A nanobody against hydroxysteroid dehydrogenase-like protein 2

The surface this nanobody covered was a mostly helical, largely hydrophobic patch on hydroxysteroid dehydrogenase-like protein 2 from Bacteroidota. Nobody measured binding here; every structure and outcome was computed.

The target sequence was: MNVREFLMDLPSKISPEAIEGKESLFHFLISGEEGGNFTARIKDGKAEVIEGLEDEPKCVIKTSDSVFSKILSGKQNPQMAVFTGKLKISNLSEMMKFAKVLGLM

The starting nanobody was: QVQLQESGGGLVQAGGSLRLSCAASGYPVSTANDAWYRQAPGKEREFVAAIDTDGDTEYADSVKGRFTISRDNAKNTVYLQMNSLKPEDTAVYYCAAFVTGRYEAGWYWGQGTQVTVSS

Here is the predicted structure of the unmutated complex.
Amino acid sequence: MNVREFLMDLPSKISPEAIEGKESLFHFLISGEEGGNFTARIKDGKAEVIEGLEDEPKCVIKTSDSVFSKILSGKQNPQMAVFTGKLKISNLSEMMKFAKVLGLM
Amino acid sequence: QVQLQESGGGLVQAGGSLRLSCAASGYPVSTANDAWYRQAPGKEREFVAAIDTDGDTEYADSVKGRFTISRDNAKNTVYLQMNSLKPEDTAVYYCAAFVTGRYEAGWYWGQGTQVTVSS
């Protein structure tokens, strides 16, 4: 699974009902050659993802391209990755509200 | 309400053993990812051991081969068996759980239990 393709295509996979009435902003800092920096914005029943870091995030998600790819393919338990420090999340309560939508559950 | 309570800490001589317990309420321990962390004075809290819902475990390199995480579903308790203890294992040990599903989802921490290993 290509991490960049997953994140950039994420808005097309999210149902408006799953994020209805919710607002948030995430930065993804993905290290490695197939990584990158991304901003995911959730507002007014819509999700947007762009390359680069914009605005003030409520939550920063930091990991490597390999760890994120393994999480997406089911080869790495994301909660265990948090426990071991392979997946760093600056605001766990915010992440929990959107974890399934973001592919982290 | 999800709650975690550690016990079993104390003073032990180097080379000795202790078993820490983390009694959980508000969720079945078999349905969550559980972990132990520790924090020595003046240092950051660090990962020690974790166990996932499938029973798979992970350990910090510094404790591999000496510590074992496990759970007892009947007592709804997570354990940390600590063998071959060293003075550098001295810390407050914290139980943590990542709870999902039909229970109150979230991260939960216990209050901590002191482990002191004398040389």

Numbering ran sequentially along each chain, without an antibody scheme. At the start, the target's Phe83 sat among the binder's Asn33, Ala35, Tyr37, Phe47, Ala50 and Trp107, while target Met80 lay against CDR2. Each variant was made from the best so far, the working design.

The first variant changed alanine 35 to valine in CDR1, where the alanine rested against target Phe83. Predicted binding decreased. The model could not place the nanobody reliably, perhaps because a branched side chain crowded the ring.

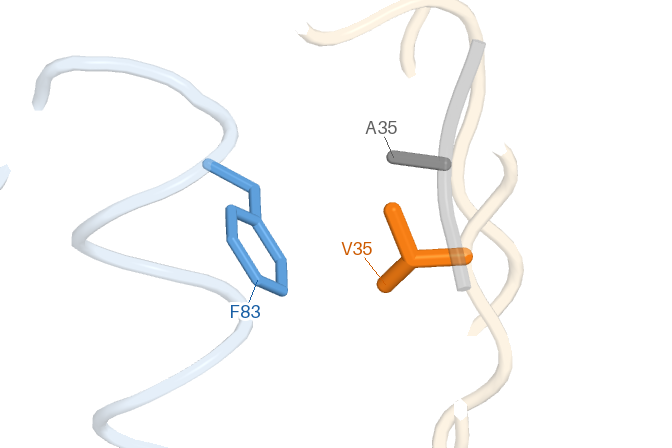
Alanine 35 to valine beside target Phe83, with the old side chain gray, the new one orange and the target blue. In every panel, a dashed line is a polar contact in that particular model; the discussion ignores those that don't recur across predictions.

Next came glycine 106 to tyrosine, at a CDR3 position that grazed target Met96. The calculation suggested poorer binding. No dependable pose emerged, and the loop may have needed glycine's flexibility or small size.

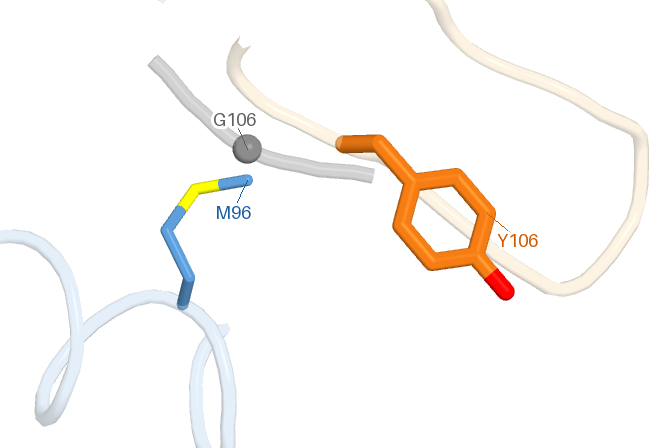
Glycine 106 to tyrosine, with target Met96.

Back against target Phe83, another variant changed alanine 35 to leucine. This tended to worsen modelled binding. The placement was again uncertain, suggesting that hydrophobicity could not make up for extra bulk.

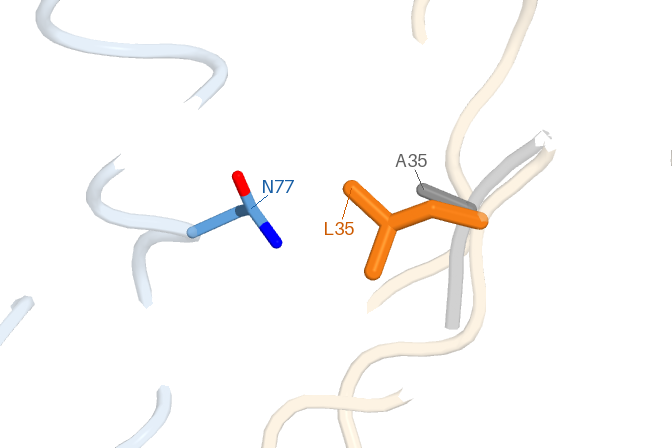
Alanine 35 to leucine, with target Asn77 and the old binder laid onto the new pose.

Tryptophan 107 to leucine replaced a CDR3 ring that lay against target Val82, Phe83 and Leu92. The prediction, in sum, was a large improvement, and this became the working design. Leucine kept only the Leu92 contact, but binder Phe98 gained target Val82 and Leu92, and binder Asn33 hydrogen-bonded to target Gln79. Binder Thr100 lost target Met105. The smaller side chain probably let its neighbours settle closer.

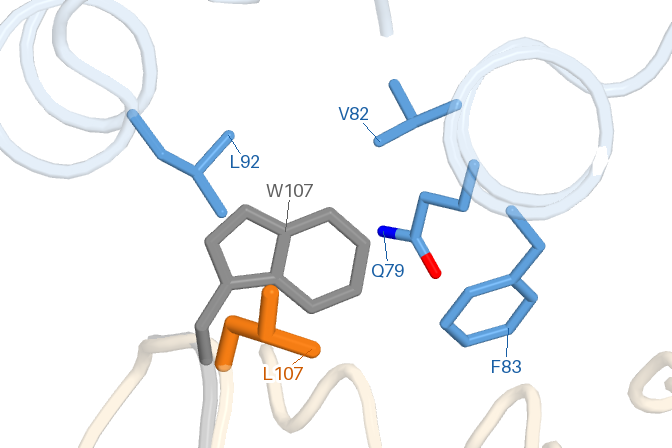
Tryptophan 107 to leucine, with target Gln79, Val82, Phe83 and Leu92.

In CDR2, alanine 50 to phenylalanine altered a residue touching target Met80 and Phe83. The predicted grip loosened sharply. There was no trustworthy pose, plausibly because a ring could not fit where a methyl group had.

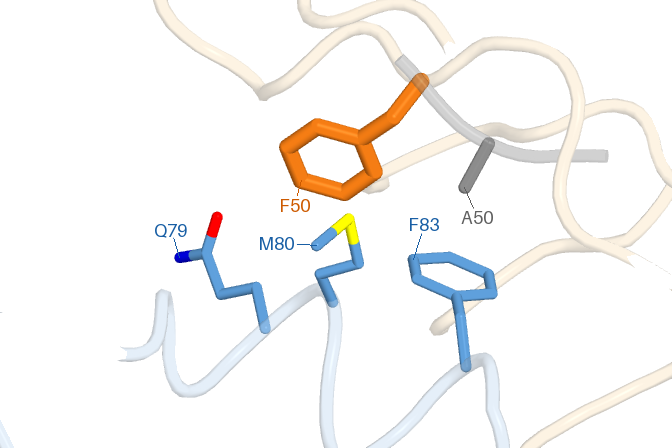
Alanine 50 to phenylalanine, with target Gln79, Met80 and Phe83.

Nearby, aspartate 52 to valine removed a charge resting on target Met80. Modelled binding was about as strong as in the working design, which was retained. Valine touched target Asn77 and Met80, and binder Thr100 reached target Met96. However, binder Asn33 lost its hydrogen bonds to target Asn77 and Gln79, and binder Glu58 left target Thr84, so gains and losses may have cancelled.

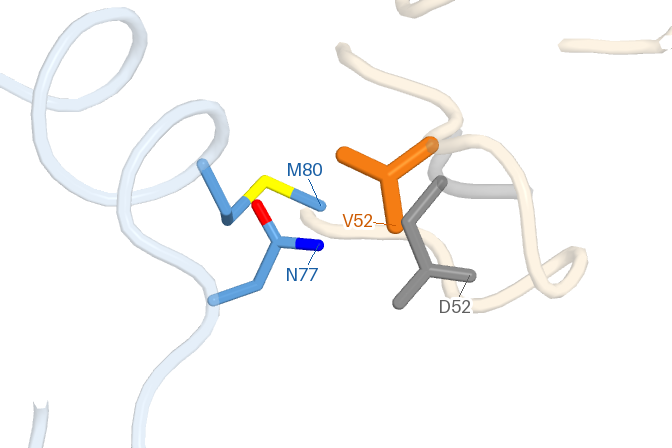
Aspartate 52 to valine, with target Asn77 and Met80.

Isoleucine 51 to glutamate put a charge at a CDR2 position that only brushed target Met80. Predicted binding showed essentially no change, and the swap was not kept. Glutamate stayed just as peripheral, which may explain the tolerance, although binder Asn33 lost its hydrogen bond to target Asn77.

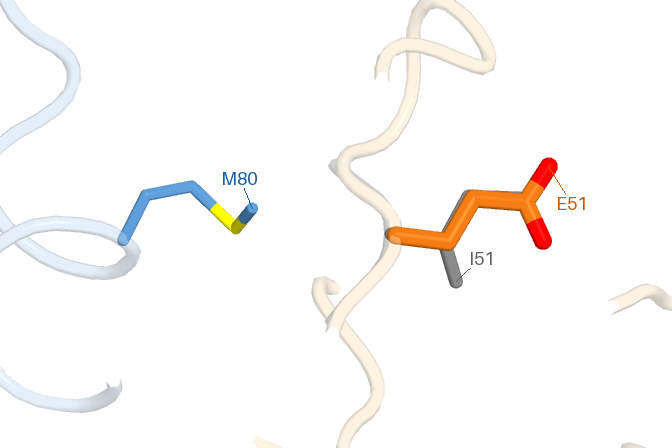
Isoleucine 51 to glutamate, with target Met80.

Alanine 35 to tyrosine returned to the CDR1 methyl group facing target Phe83. The calculation pointed to much poorer binding. As with valine and leucine, the pose was unreliable, consistent with a space too tight for larger residues.

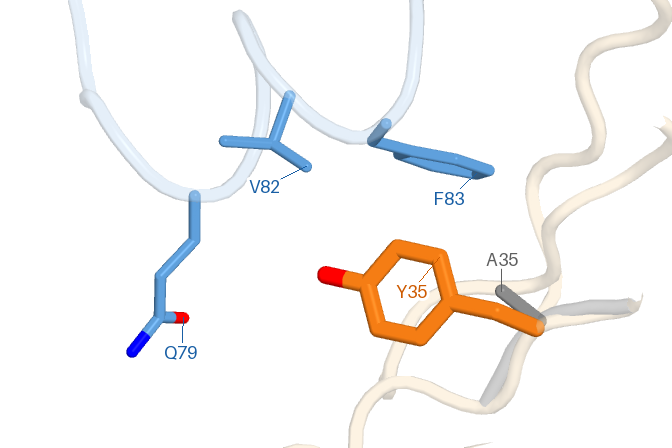
Alanine 35 to tyrosine, with target Gln79, Val82 and Phe83 and the old binder laid onto the new pose.

Phenylalanine 98 to arginine replaced the CDR3 ring contacting target Gln79, Val82, Phe83 and Leu92. This greatly worsened predicted binding. No convincing arrangement emerged, and a charge was probably ill suited to such oily surroundings.

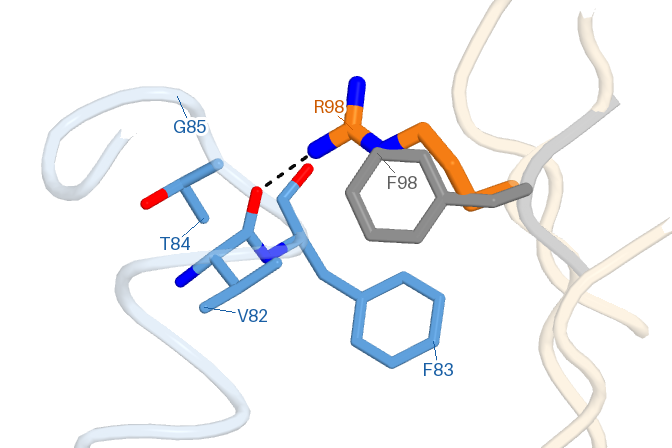
Phenylalanine 98 to arginine, with target Val82 through Gly85 and the old binder overlaid on the new pose.

Alanine 50 to valine added a little bulk in CDR2, against target Met80 and Phe83. The computed verdict was a large setback. The placement was doubtful, as with phenylalanine, so even modest growth seemed too much here.

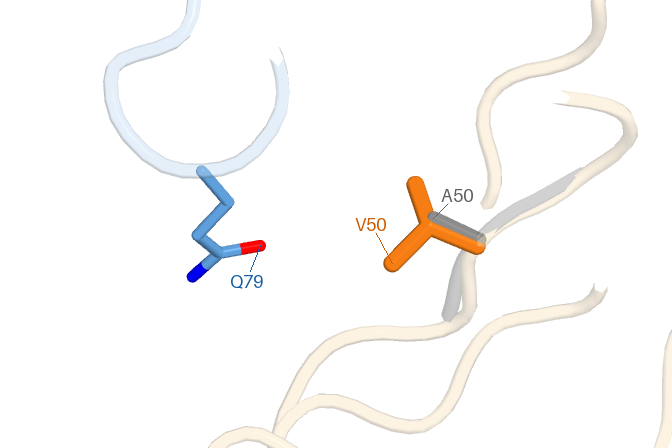
Alanine 50 to valine, with target Gln79 and the old binder overlaid on the new pose.

The next variant paired two CDR3 swaps, tyrosine 103 to glycine and alanine 105 to leucine. The tyrosine had no lasting target contact, and the alanine skimmed target Met96. The predicted grip tightened, and both swaps entered the working design. Binder Leu105 nestled against the target's Met96 and Met105, while the glycine made no regular contact. Leucine suits flexible, nonpolar methionines, which offered a plausible explanation, but neither swap was tested alone.

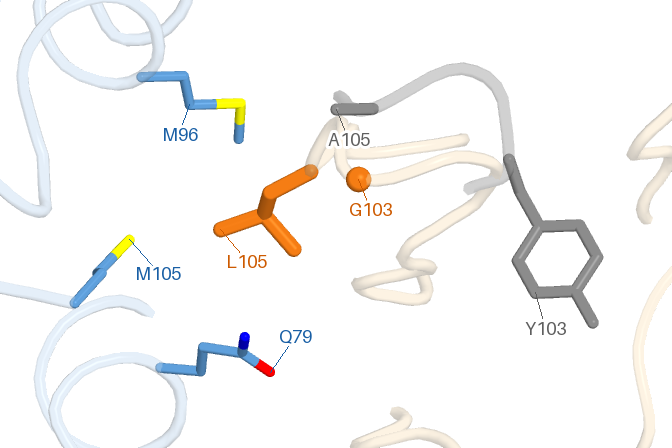
Tyrosine 103 to glycine and alanine 105 to leucine, with target Gln79, Met96 and Met105.

Aspartate 34 to histidine changed a CDR1 residue at the fringe of target Phe83. Binding was expected to be about as strong as before, and aspartate stayed. Histidine also only grazed the ring, so this side chain probably contributed little.

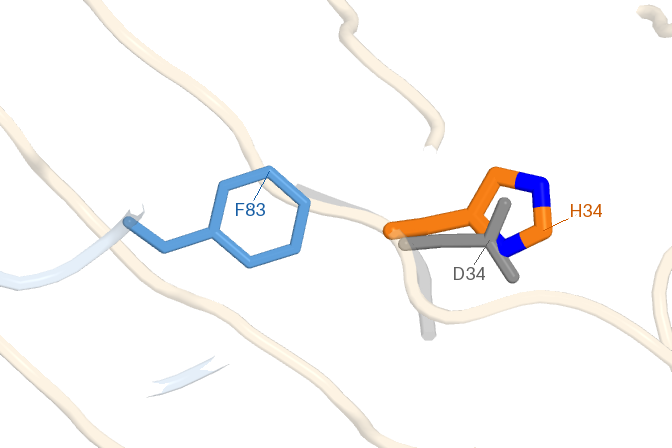
Aspartate 34 to histidine, with target Phe83.

Phenylalanine 98 to tyrosine added a hydroxyl to a ring that by now touched target Gln79, Val82, Phe83, Leu92, Met96 and Met105. Predicted binding fell steeply. The nanobody shifted, leaving the tyrosine on target Met80 and Phe83. Binder Asn33 traded target Gln79, hydrogen bond included, for Phe83 and Thr84, while binder Phe47 left target Phe83 and gained Gly85. The nonpolar site apparently could not accommodate the hydroxyl.

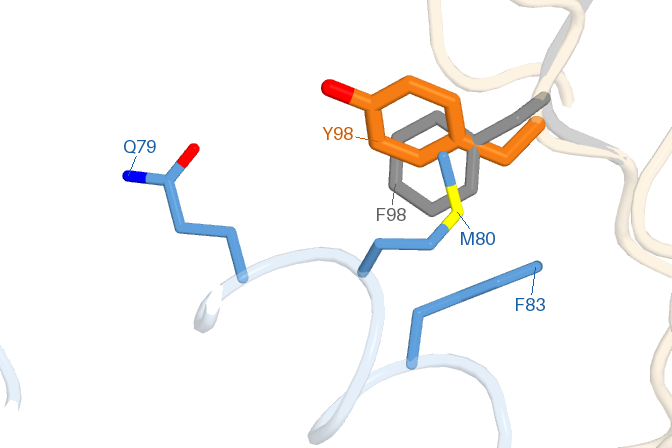
Phenylalanine 98 to tyrosine, with target Gln79, Met80 and Phe83 and the old binder laid onto the new pose.

Isoleucine 51 to proline revisited the light CDR2 contact with target Met80. The calculation suggested far poorer binding. The pose was unresolved, possibly because proline distorted the backbone supporting the neighbouring contact residues.

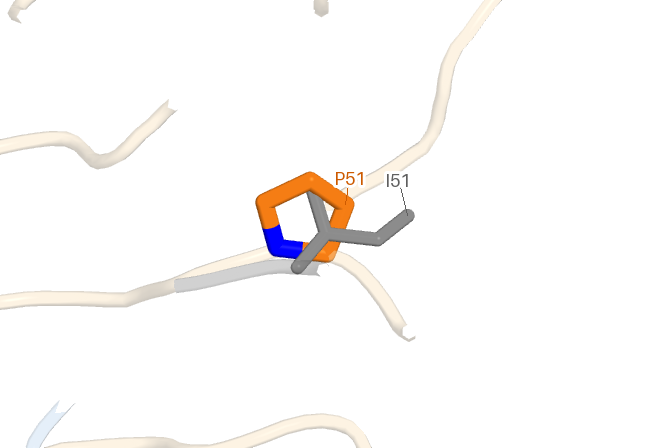
Isoleucine 51 to proline, with the old binder laid onto the new pose and no target residue close enough to draw.

At that same spot on the edge of target Met80 came isoleucine 51 to phenylalanine. This worsened modelled binding considerably. The ring still hardly met Met80. Binder Asn33 and Leu107 gained target Phe83, but Asn33 lost target Met80 and binder Leu105 lost target Met105. Since glutamate had been tolerated, the ring's bulk may have disturbed the interface indirectly.

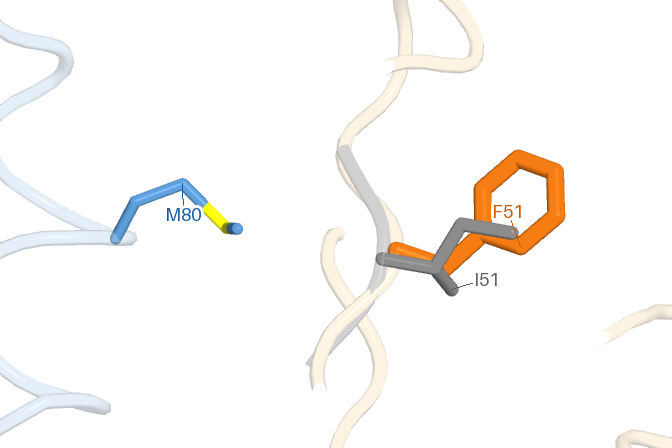
Isoleucine 51 to phenylalanine, with target Met80.

Two CDR1 swaps came together, asparagine 33 to glutamine and aspartate 34 to asparagine. Asn33 had hydrogen-bonded to target Gln79 and leaned on it and Met80, while Asp34 brushed target Phe83. The prediction amounted to a major setback. No reliable pose remained. The longer glutamine may have spoiled the hydrogen bond, though the two effects could not be separated.

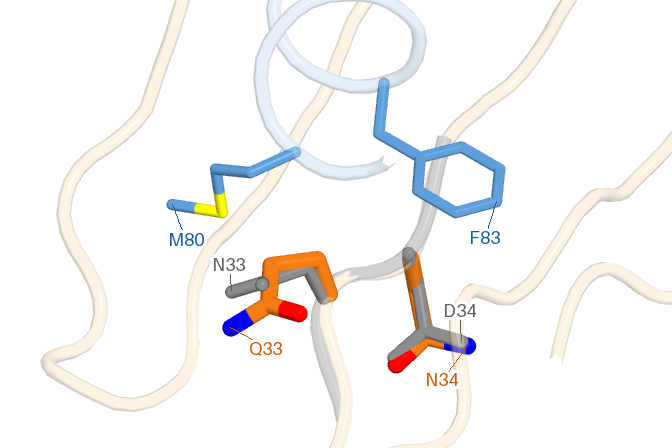
Asparagine 33 to glutamine and aspartate 34 to asparagine, with target Met80 and Phe83 and the old binder overlaid on the new pose.

Glycine 106 to tryptophan enlarged the CDR3 residue that skimmed target Met96. The modelled grip loosened. Tryptophan found no stable target contact, and, as with tyrosine, losing a small, flexible residue was a possible cost.

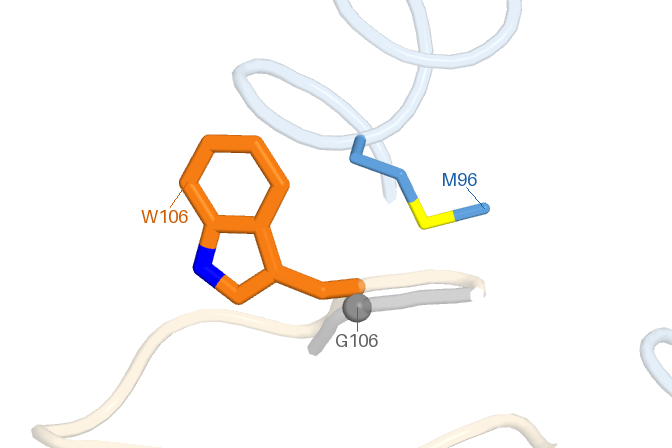
Glycine 106 to tryptophan, with target Met96.

Phenylalanine 98 to threonine shortened the side chain lying among target Val82, Phe83, Leu92 and their neighbours. Predicted binding was far weaker than in the working design. The placement became uncertain, probably because a small polar residue could not fill the ring's space.

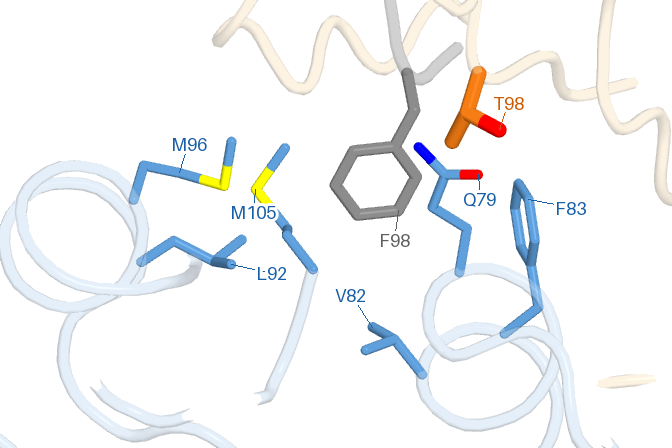
Phenylalanine 98 to threonine, with target Gln79, Val82, Phe83, Leu92, Met96 and Met105.

Glycine 101 to leucine changed a CDR3 residue with no consistent target contact. Predicted binding increased, and the swap joined the working design. Leucine made no lasting contact either, so the contacts did not explain the gain.

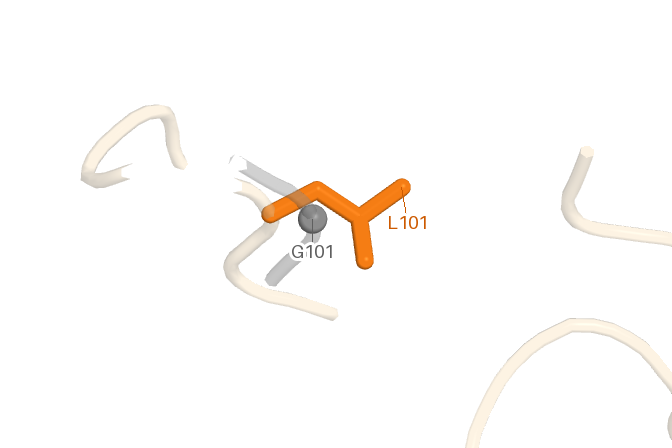
Glycine 101 to leucine, with no target residue close enough to draw.

That variant was the best overall, carrying Leu101, Gly103, Leu105 and Leu107. Its interface was confidently modelled, and its predicted binding was far better than at the start.

Its sequence was: QVQLQESGGGLVQAGGSLRLSCAASGYPVSTANDAWYRQAPGKEREFVAAIDTDGDTEYADSVKGRFTISRDNAKNTVYLQMNSLKPEDTAVYYCAAFVTLRGELGLYWGQGTQVTVSS

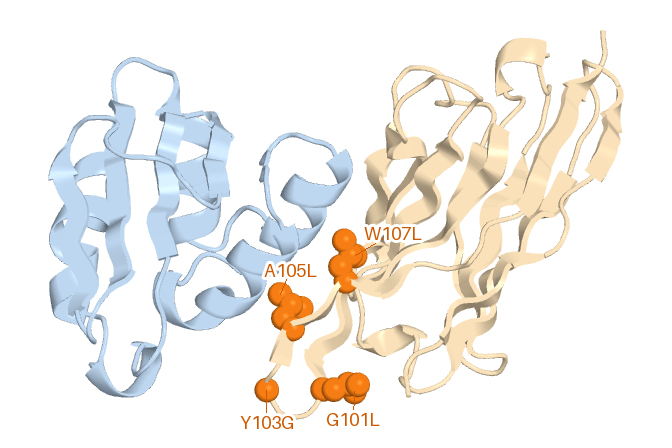
The final complex, with the target pale blue, the binder pale orange and the side chains that differ from the start as orange spheres.

So what did this target want? The predictions favored a close fit around its Phe83 and Met80, with small alanines at binder positions 35 and 50. The binder's framework aromatics Tyr37 and Phe47, never varied, flanked Phe83, and Tyr37 hydrogen-bonded to its backbone. Binder Asp52 and Glu58 lay against Met80, and binder Asn33 hydrogen-bonded to target Gln79.

In CDR3, the predictions favored phenylalanine at 98 and leucine over tryptophan at 107, which finally rested on target Met96. They also favored binder Leu105 against the target's methionines, in company with Gly103, and Leu101 for reasons unknown. They argued against enlarging binder positions 35 or 50, putting polar or charged groups at 98, replacing Gly106 with an aromatic, placing proline or phenylalanine at 51, and pairing Gln33 with Asn34.